Mutating a minibinder against gamma-glutamylcyclotransferase

A tyrosine on one helix of the target, a gamma-glutamylcyclotransferase from Alphaproteobacteria, offered a binder both a ring to lean on and a hydroxyl for hydrogen bonding. The starting 68-residue minibinder met it with two helices and laid a strand alongside the target's sheet. All structures and binding effects here were computed rather than measured.

Target sequence: MSDGWEADYNCLRRERACIFGYERSFTKASTVNWGSKSHPAPTLQVVPLNGGVCSGIAFEFDETSGEAVFAYLRQREGKGFECQNVALELETGEIVEGGCFFYRGKNVIADNDLDHIANMVLKAHGRDGTGLDYVYRVKRELDVMGIRDEATEALVRVIAKKRQPKRPAPFA

Starting binder: MFPPEDRAFFLGLGFLPDDDDMSEEERRFWRAFFRALRELFENGTAVLDDEELSEEDRRFLRSIFGPR

Computed backbone of the complex, before any changes:
């Protein structure tokens, strides 16, 4: 109770921010939660892209609280994830250093062709939901946060086009 | 005047750091984290009394997403 209680994690600010040289990519394979081994689900990671921009929410702490927060979050990250410091641009234009989780594991989808990824999304069913459920959940969460993410928008567009009914099919 | 050296930042990218080998407790924590983030942006506040989370995880989320 004593020492742990006094190390409260005090978040001072929460605001939109971005990192440069990266993009979101639906190229991490989920084989249990959103897909299966035979039909893996494309799920999110962040990958390098020259000229890329990836937006998110920055949480600000004093340095002591920040160290404790990162230690806490690291104990709960999947084994394939690693927290690395990167330059963030805050909405004010200020550049700060911040921690971000990057996937470094082996469950990567090598063929990142958007049509291929969309087909994988449509086939995937897992413990927590379908590949489609995952993508639309990501889209909704980004919309709520006021973040337009081109990789997500492009995938959603391809999926919507593939799901477009042309006419009712006959019974089964 | 010296600038404070006391700032630290974490960037959340709005998706669960999902991995096939995560425990049920770890998945529950991250789902609650991103649910709280969504609720904060939708409603201006987040519901942080999830009895399925450990007391430690609930306290952590209150400190991250609670009022300043």
């Amino acid at each position: 109770m004593s020492d742990g209680w006094e190390a409260d994690y005090n978040c001072l600010r929460r605001e939109r921010a971005c990192i440069f040289g990266y993009e979101r990519s639906f190229t991490k394979a989920s084989t249990v939660n959103w897909g299966s081994k035979s039909h893996p689900a494309p799920t999110l990671q962040v990958v390098p892209l020259n000229g890329g921009v990836c937006s998110g929410i920055a949480f600000e702490f004093d340095e002591t609280s920040g160290e404790a927060v990162f230690a806490y979050l690291r104990q709960r990250e999947g084994k394939g994830f690693e927290c690395q410091n990167v330059a963030l641009e805050l909405e004010t234009g200020e550049i700060v250093e911040g921690g971000c989780f990057f996937y470094r594991g082996k469950n990567v989808i090598a063929d990142n062709d958007l049509d291929h990824i969309a087909n994988m999304v449509l086939k995937a069913h897992g413990r927590d939901g379908t590949g489609l459920d995952y993508v639309y959940r990501v889209k909704r969460e980004l919309d709520v946060m006021g973040i337009r993410d081109e990789a997500t928008e492009a995938l959603v567009r391809v999926i919507a086009k593939k799901r477009q009914p042309k006419r009712p099919a006959p019974f089964a | 005047m010296f600038p404070p050296e006391d700032r630290a930042f974490f960037l959340g990218l709005g998706f669960l750091p999902d991995d096939d080998d995560m425990s049920e407790e770890e998945r529950r924590f991250w789902r609650a984290f991103f649910r709280a983030l969504r609720e904060l942006f939708e409603n201006g506040t987040a519901v942080l009394d999830d009895e399925e989370l450990s007391e430690e995880d609930r306290r952590f989320l209150r400190s991250i997403f609670g009022p300043r």

Each design was made from the baseline, the best binder so far. Mutated residues are always the binder's, and the partners they touched are the target's.

The first design combined F9→Y and I64→V. Strand residue F9 lay against target E60, L88, L90 and V96, and I64, in the second helix, against F59 and F61. Predicted binding was essentially unchanged, and the baseline stayed. Y9 kept its backbone bond to target G99 but lost L88, while V64 added C11, suggesting a roughly even trade.

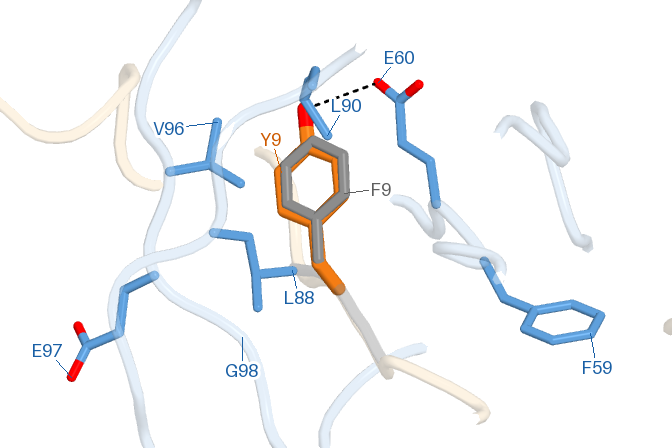
Binder F9→Y near target E60, L88, L90 and V96, with the old side chain gray, the new one orange and the target blue. These views use one predicted model apiece and draw its polar contacts as dashes; a bond that most other predictions lack is treated as absent in the text.

Next came F15→L, F41→V, E42→Y and F65→V. Loop residue F15 touched target L44 and Q45; on the helices, F41 met I57, V144 and M145, E42 met V144, and F65 met F59. This was a poorer predicted binder. L15 traded target Q45 for V138, and V65 had no lasting partner. Shrinking three phenylalanines together may have buried less hydrophobic surface.

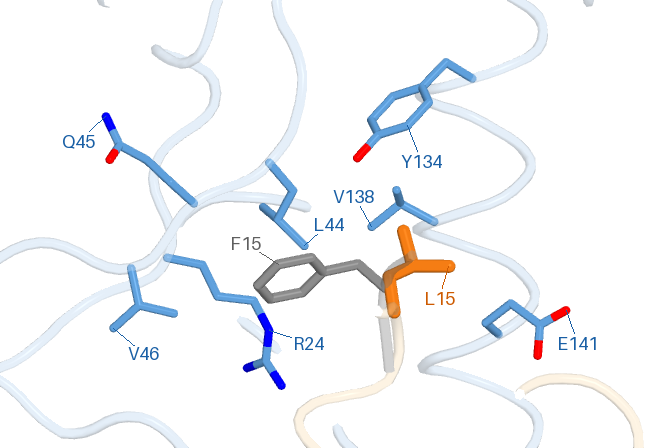
Binder F15→L near target L44, Q45 and V138.

Another design joined E5→D, F9→Y, T45→E and F65→L. In the loops, E5 grazed target E63 and T45 had no regular partner; F9 and F65 sat as before. Predicted affinity rose, and this became the baseline. Y9 retained target E60, L90 and V96, while L65 left F59 and only brushed N10. These contacts did not explain the gain or single out a mutation.

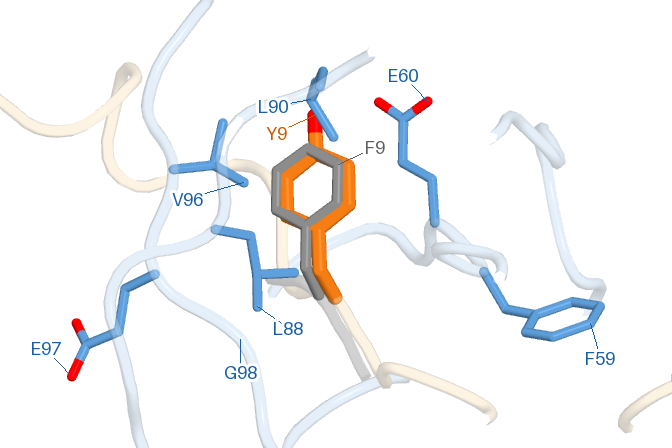
Binder F9→Y near target E60, L90 and V96.

D19→N, F33→V, L40→V and S63→N followed. Loop residue D19 formed a salt bridge with target K28, while helical F33, L40 and S63 touched L73, R14 and Y9, respectively. By the model, the design was less likely to bind. N19 lost the bridge, both valines largely withdrew, and N63 lacked serine's backbone bond to target N10. Lost charge pairing and thinner packing could both have contributed.

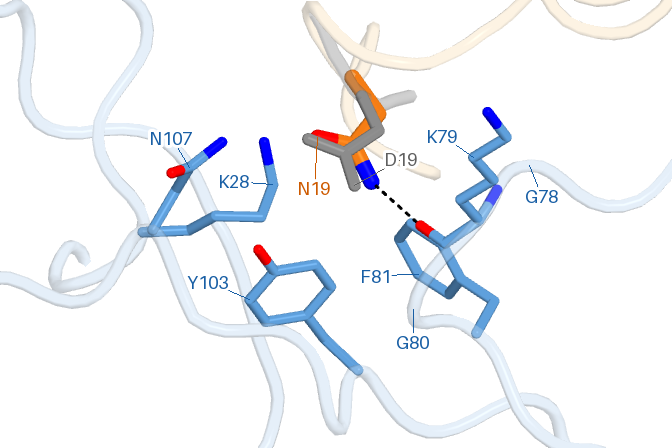
Binder D19→N near target K28, K79 and F81.

L16→P was then paired with S63→Q. Loop residue L16 skimmed target F81, and S63 rested on Y9 while bonding to the N10 backbone. Predicted binding improved, and both mutations were kept. Q63 preserved those contacts and added a hydrogen bond to target E6, whereas P16 had no stable contact. Glutamine's reach, a stiffer loop, or both may have helped.

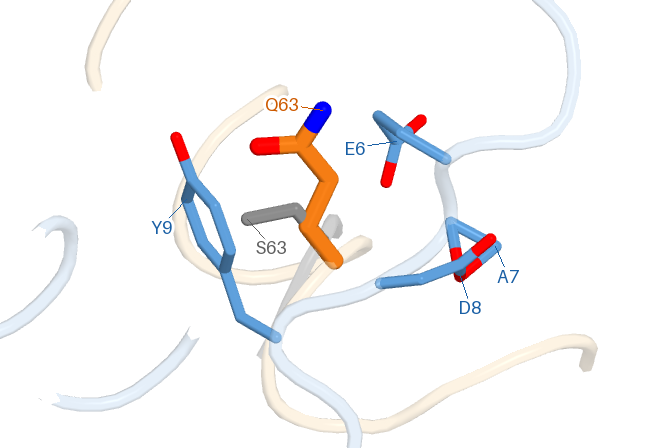
Binder S63→Q near target E6 and Y9.

D57→W replaced a second-helix aspartate that hydrogen-bonded to target Y72, the tyrosine introduced above, and formed a salt bridge with R76. The mutation was expected to hurt. W57 lay against Y72 without either interaction, and binder F29 lost target L73 and R76. A large ring apparently could not substitute for the carboxylate's polar bonds.

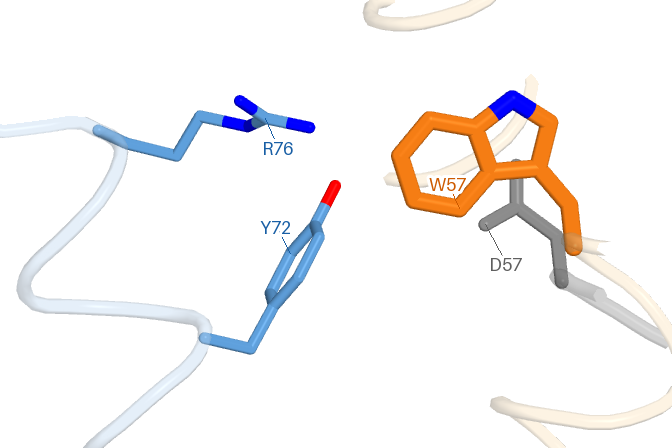
Binder D57→W near target Y72 and R76.

E56→V changed the neighboring glutamate, which leaned on target Y72. Predicted affinity fell. V56 still touched that tyrosine, so the contacts gave no explanation. Valine branches close to the backbone and tends to suit helices poorly; that, or the lost charge, may have mattered.

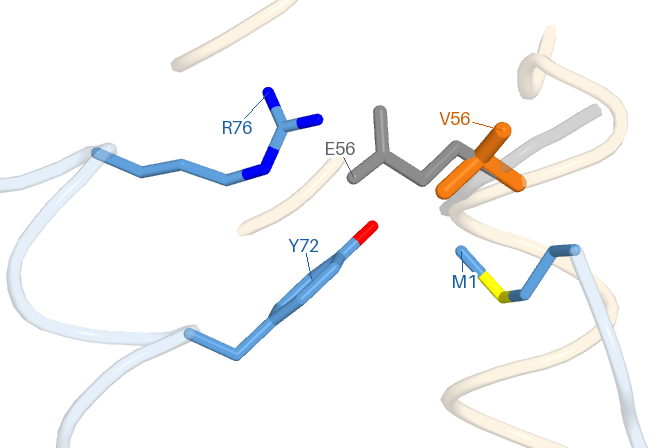
Binder E56→V near target Y72 and R76.

The next design carried R7→F, D21→E, F41→M and R59→K. Strand residue R7 formed a salt bridge with target E60, loop residue D21 touched K79, F41 met R14, I57 and M145, and helical R59 had no consistent partner. Predicted binding was reduced. F7 lost the bridge, E21 only grazed K79, and M41 shifted to V144 and M145. Losing the ring at binder position 41 was one plausible cause among several.

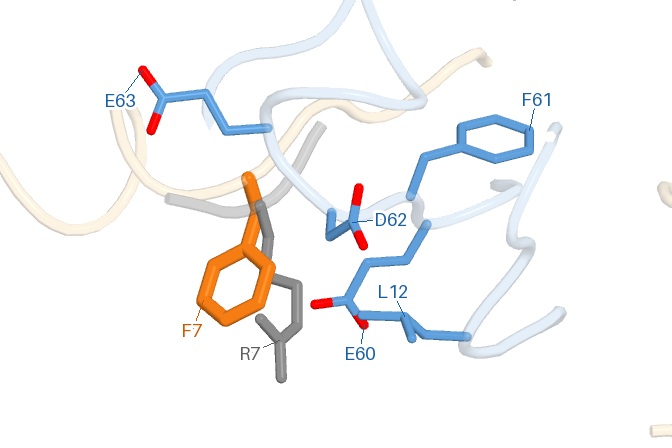
Binder R7→F near target L12 and E60.

F29→Y was tried together with E56→V. From the first helix, F29 touched target Y72, L73 and R76, sharing Y72 with binder E56. The pair made a poorer predicted binder. Y29 lost target L73, but E56→V had already lowered predicted binding alone, leaving the added hydroxyl's effect uncertain.

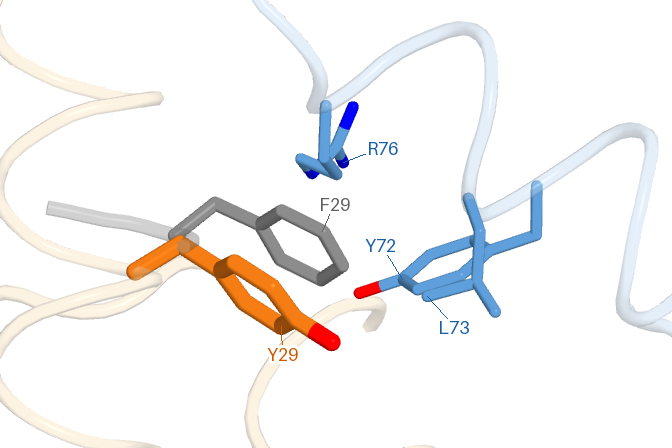
Binder F29→Y near target Y72, L73 and R76.

G14→M came with D57→L. Loop residue G14 lightly contacted target E141 and M145, while D57 held Y72 and R76. Predicted affinity fell sharply. M14 merely brushed target R24, and L57, like tryptophan before it, touched Y72 without the polar bonds. Replacing a flexible glycine may have compounded that loss by straining the loop.

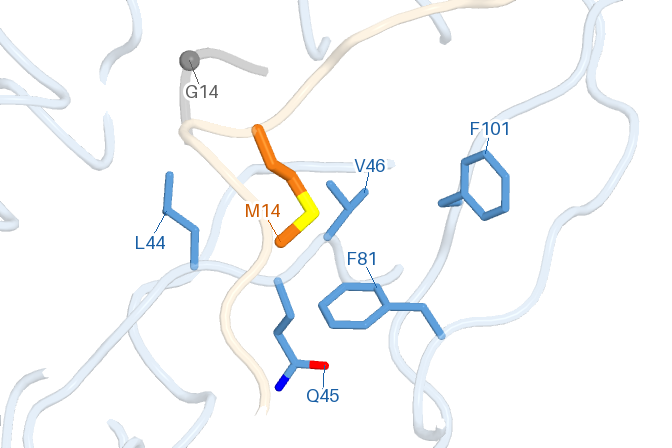
Binder G14→M near target L44, Q45 and V46, with the old binder overlaid on the new pose.

F10→I, G12→D, D19→R and E56→I were made together. On the strand, F10 touched target F70, L73 and F101, and G12 bonded to the I57 backbone; D19 paired with K28, and E56 met Y72. The model judged this design less likely to bind. Both strand positions kept their backbone bonds, but I10 lost L73 and F101, D12 put a charge against F59, and R19 gave up the salt bridge. Any of these, or another branched residue at position 56, could have been responsible.

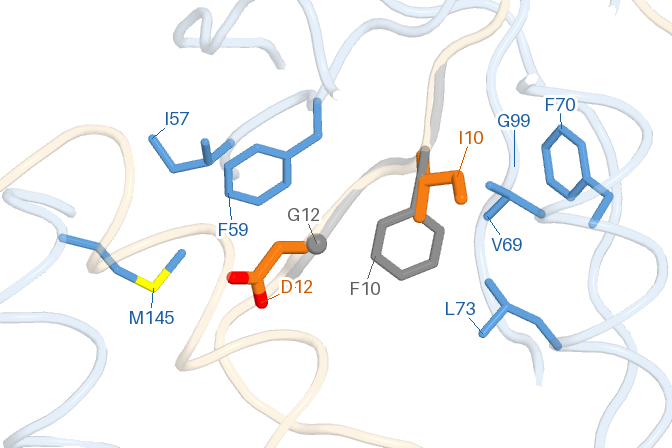
Binder F10→I and G12→D near target I57, F59, F70 and L73.

E26→D and F60→Y altered one residue in each helix. E26 grazed target Q75 and R76, while F60 lay among Y9, V69, Y72 and L73. Predicted binding held about level, and neither was kept. D26 gained a salt bridge to R76, while Y60 retained only Y72, so a gain and a loss may have cancelled.

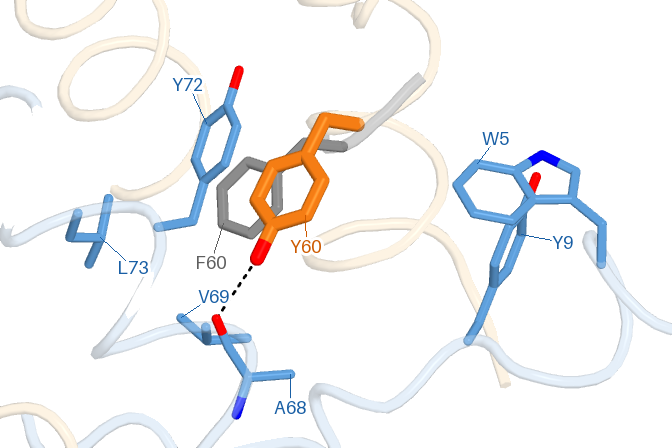
Binder F60→Y near target Y9, V69, Y72 and L73.

A46→P changed a residue between the helices that had no persistent target contact. It was expected to help and entered the baseline. P46 settled against target Y9, and the backbone of binder G44 gained a hydrogen bond to the same tyrosine. Proline probably supplied a small packing surface while holding the loop in a suitable shape.

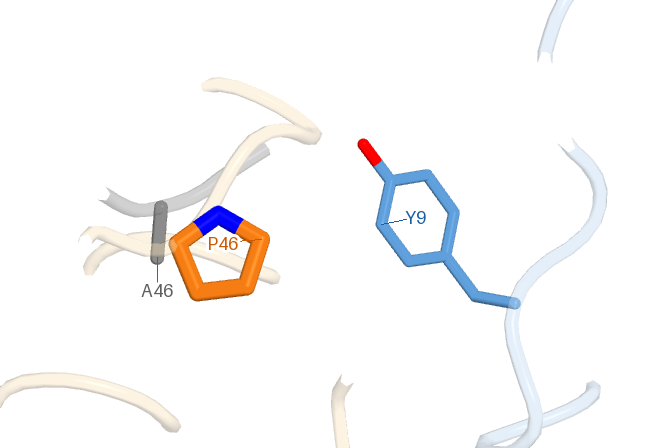
Binder A46→P near target Y9.

R68→Y replaced the terminal arginine, which lay along target D8, Y9 and N10 and bonded to the D8 backbone. Predicted affinity scarcely moved, so the baseline stood. Y68 reproduced those contacts, suggesting that they did not require a positive charge.

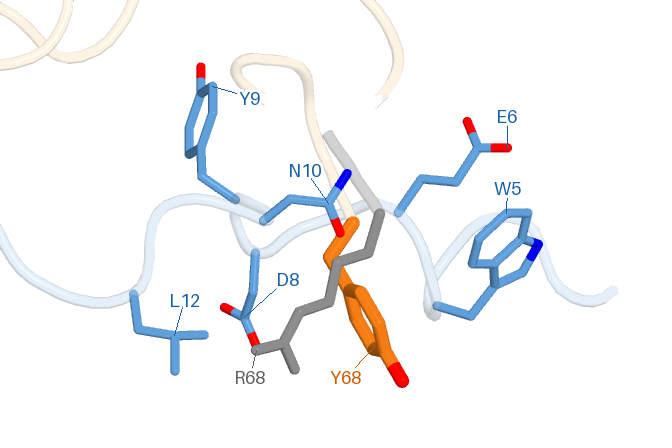
Binder R68→Y near target D8, Y9 and N10.

R7→F returned alongside P67→R. R7 touched target L12 and paired with E60, while P67, in the tail, rested on Y9. By the model, binding was about as likely as before, and neither was adopted. F7 kept its packing but lost its salt bridge, while R67 made one with target D8, perhaps compensating.

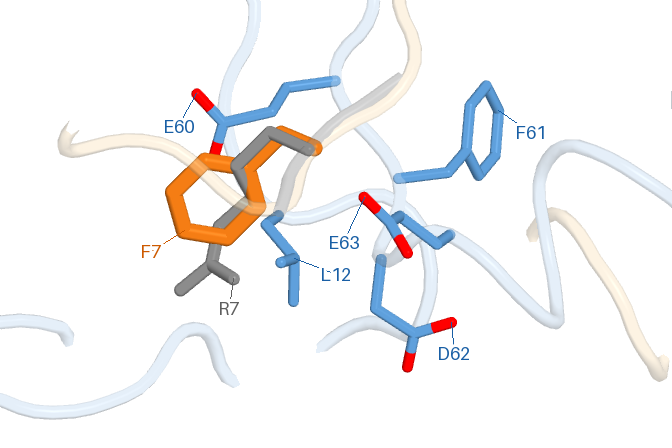
Binder R7→F near target L12, E60 and F61.

A8→I was combined with R68→H. Strand residue A8 bonded to the target F61 backbone, and R68 lay along D8, Y9 and N10. Predicted binding was about the same, leaving the baseline in place. I8 added packing against target E63, G66 and F70, possibly offset by H68 losing its hold.

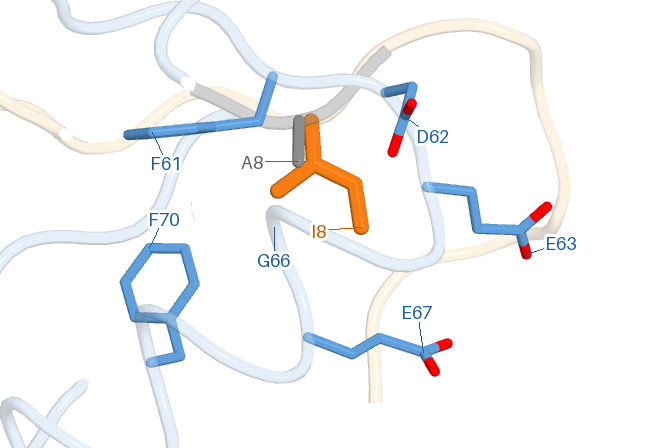
Binder A8→I near target E63, G66 and F70.

The best design overall carried E5→D, F9→Y, L16→P, T45→E, A46→P, S63→Q and F65→L. It was a far better predicted binder than the start, with a confidently modelled interface.

Final binder: MFPPDDRAYFLGLGFPPDDDDMSEEERRFWRAFFRALRELFENGEPVLDDEELSEEDRRFLRQILGPR

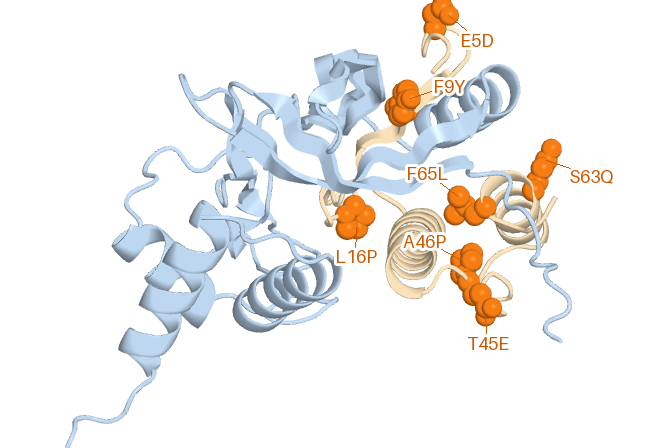
The final complex, with the target pale blue, the binder pale orange and the mutated side chains as orange spheres.

The predictions favored a binder whose residues 6 to 12 paired with the target's backbone, with aromatic side chains at binder positions 10, 15, 29 and 41 covering largely hydrophobic patches. They also favored aspartate at 19, facing target K28, and glycine at 12 and 14, although all these preferences came from combined mutations. Single mutations gave firmer support to binder D57 and E56 beside target Y72, and to P46 against target Y9. P16 and Q63 were favored as a pair, though the bond from Q63 to target E6 was absent from the final model.

Binder positions 9 and 68 accepted tyrosine. The changes to avoid, by these predictions, were hydrophobic replacements for the acids near target Y72 and R76, and shrinking several interface hydrophobic residues at once.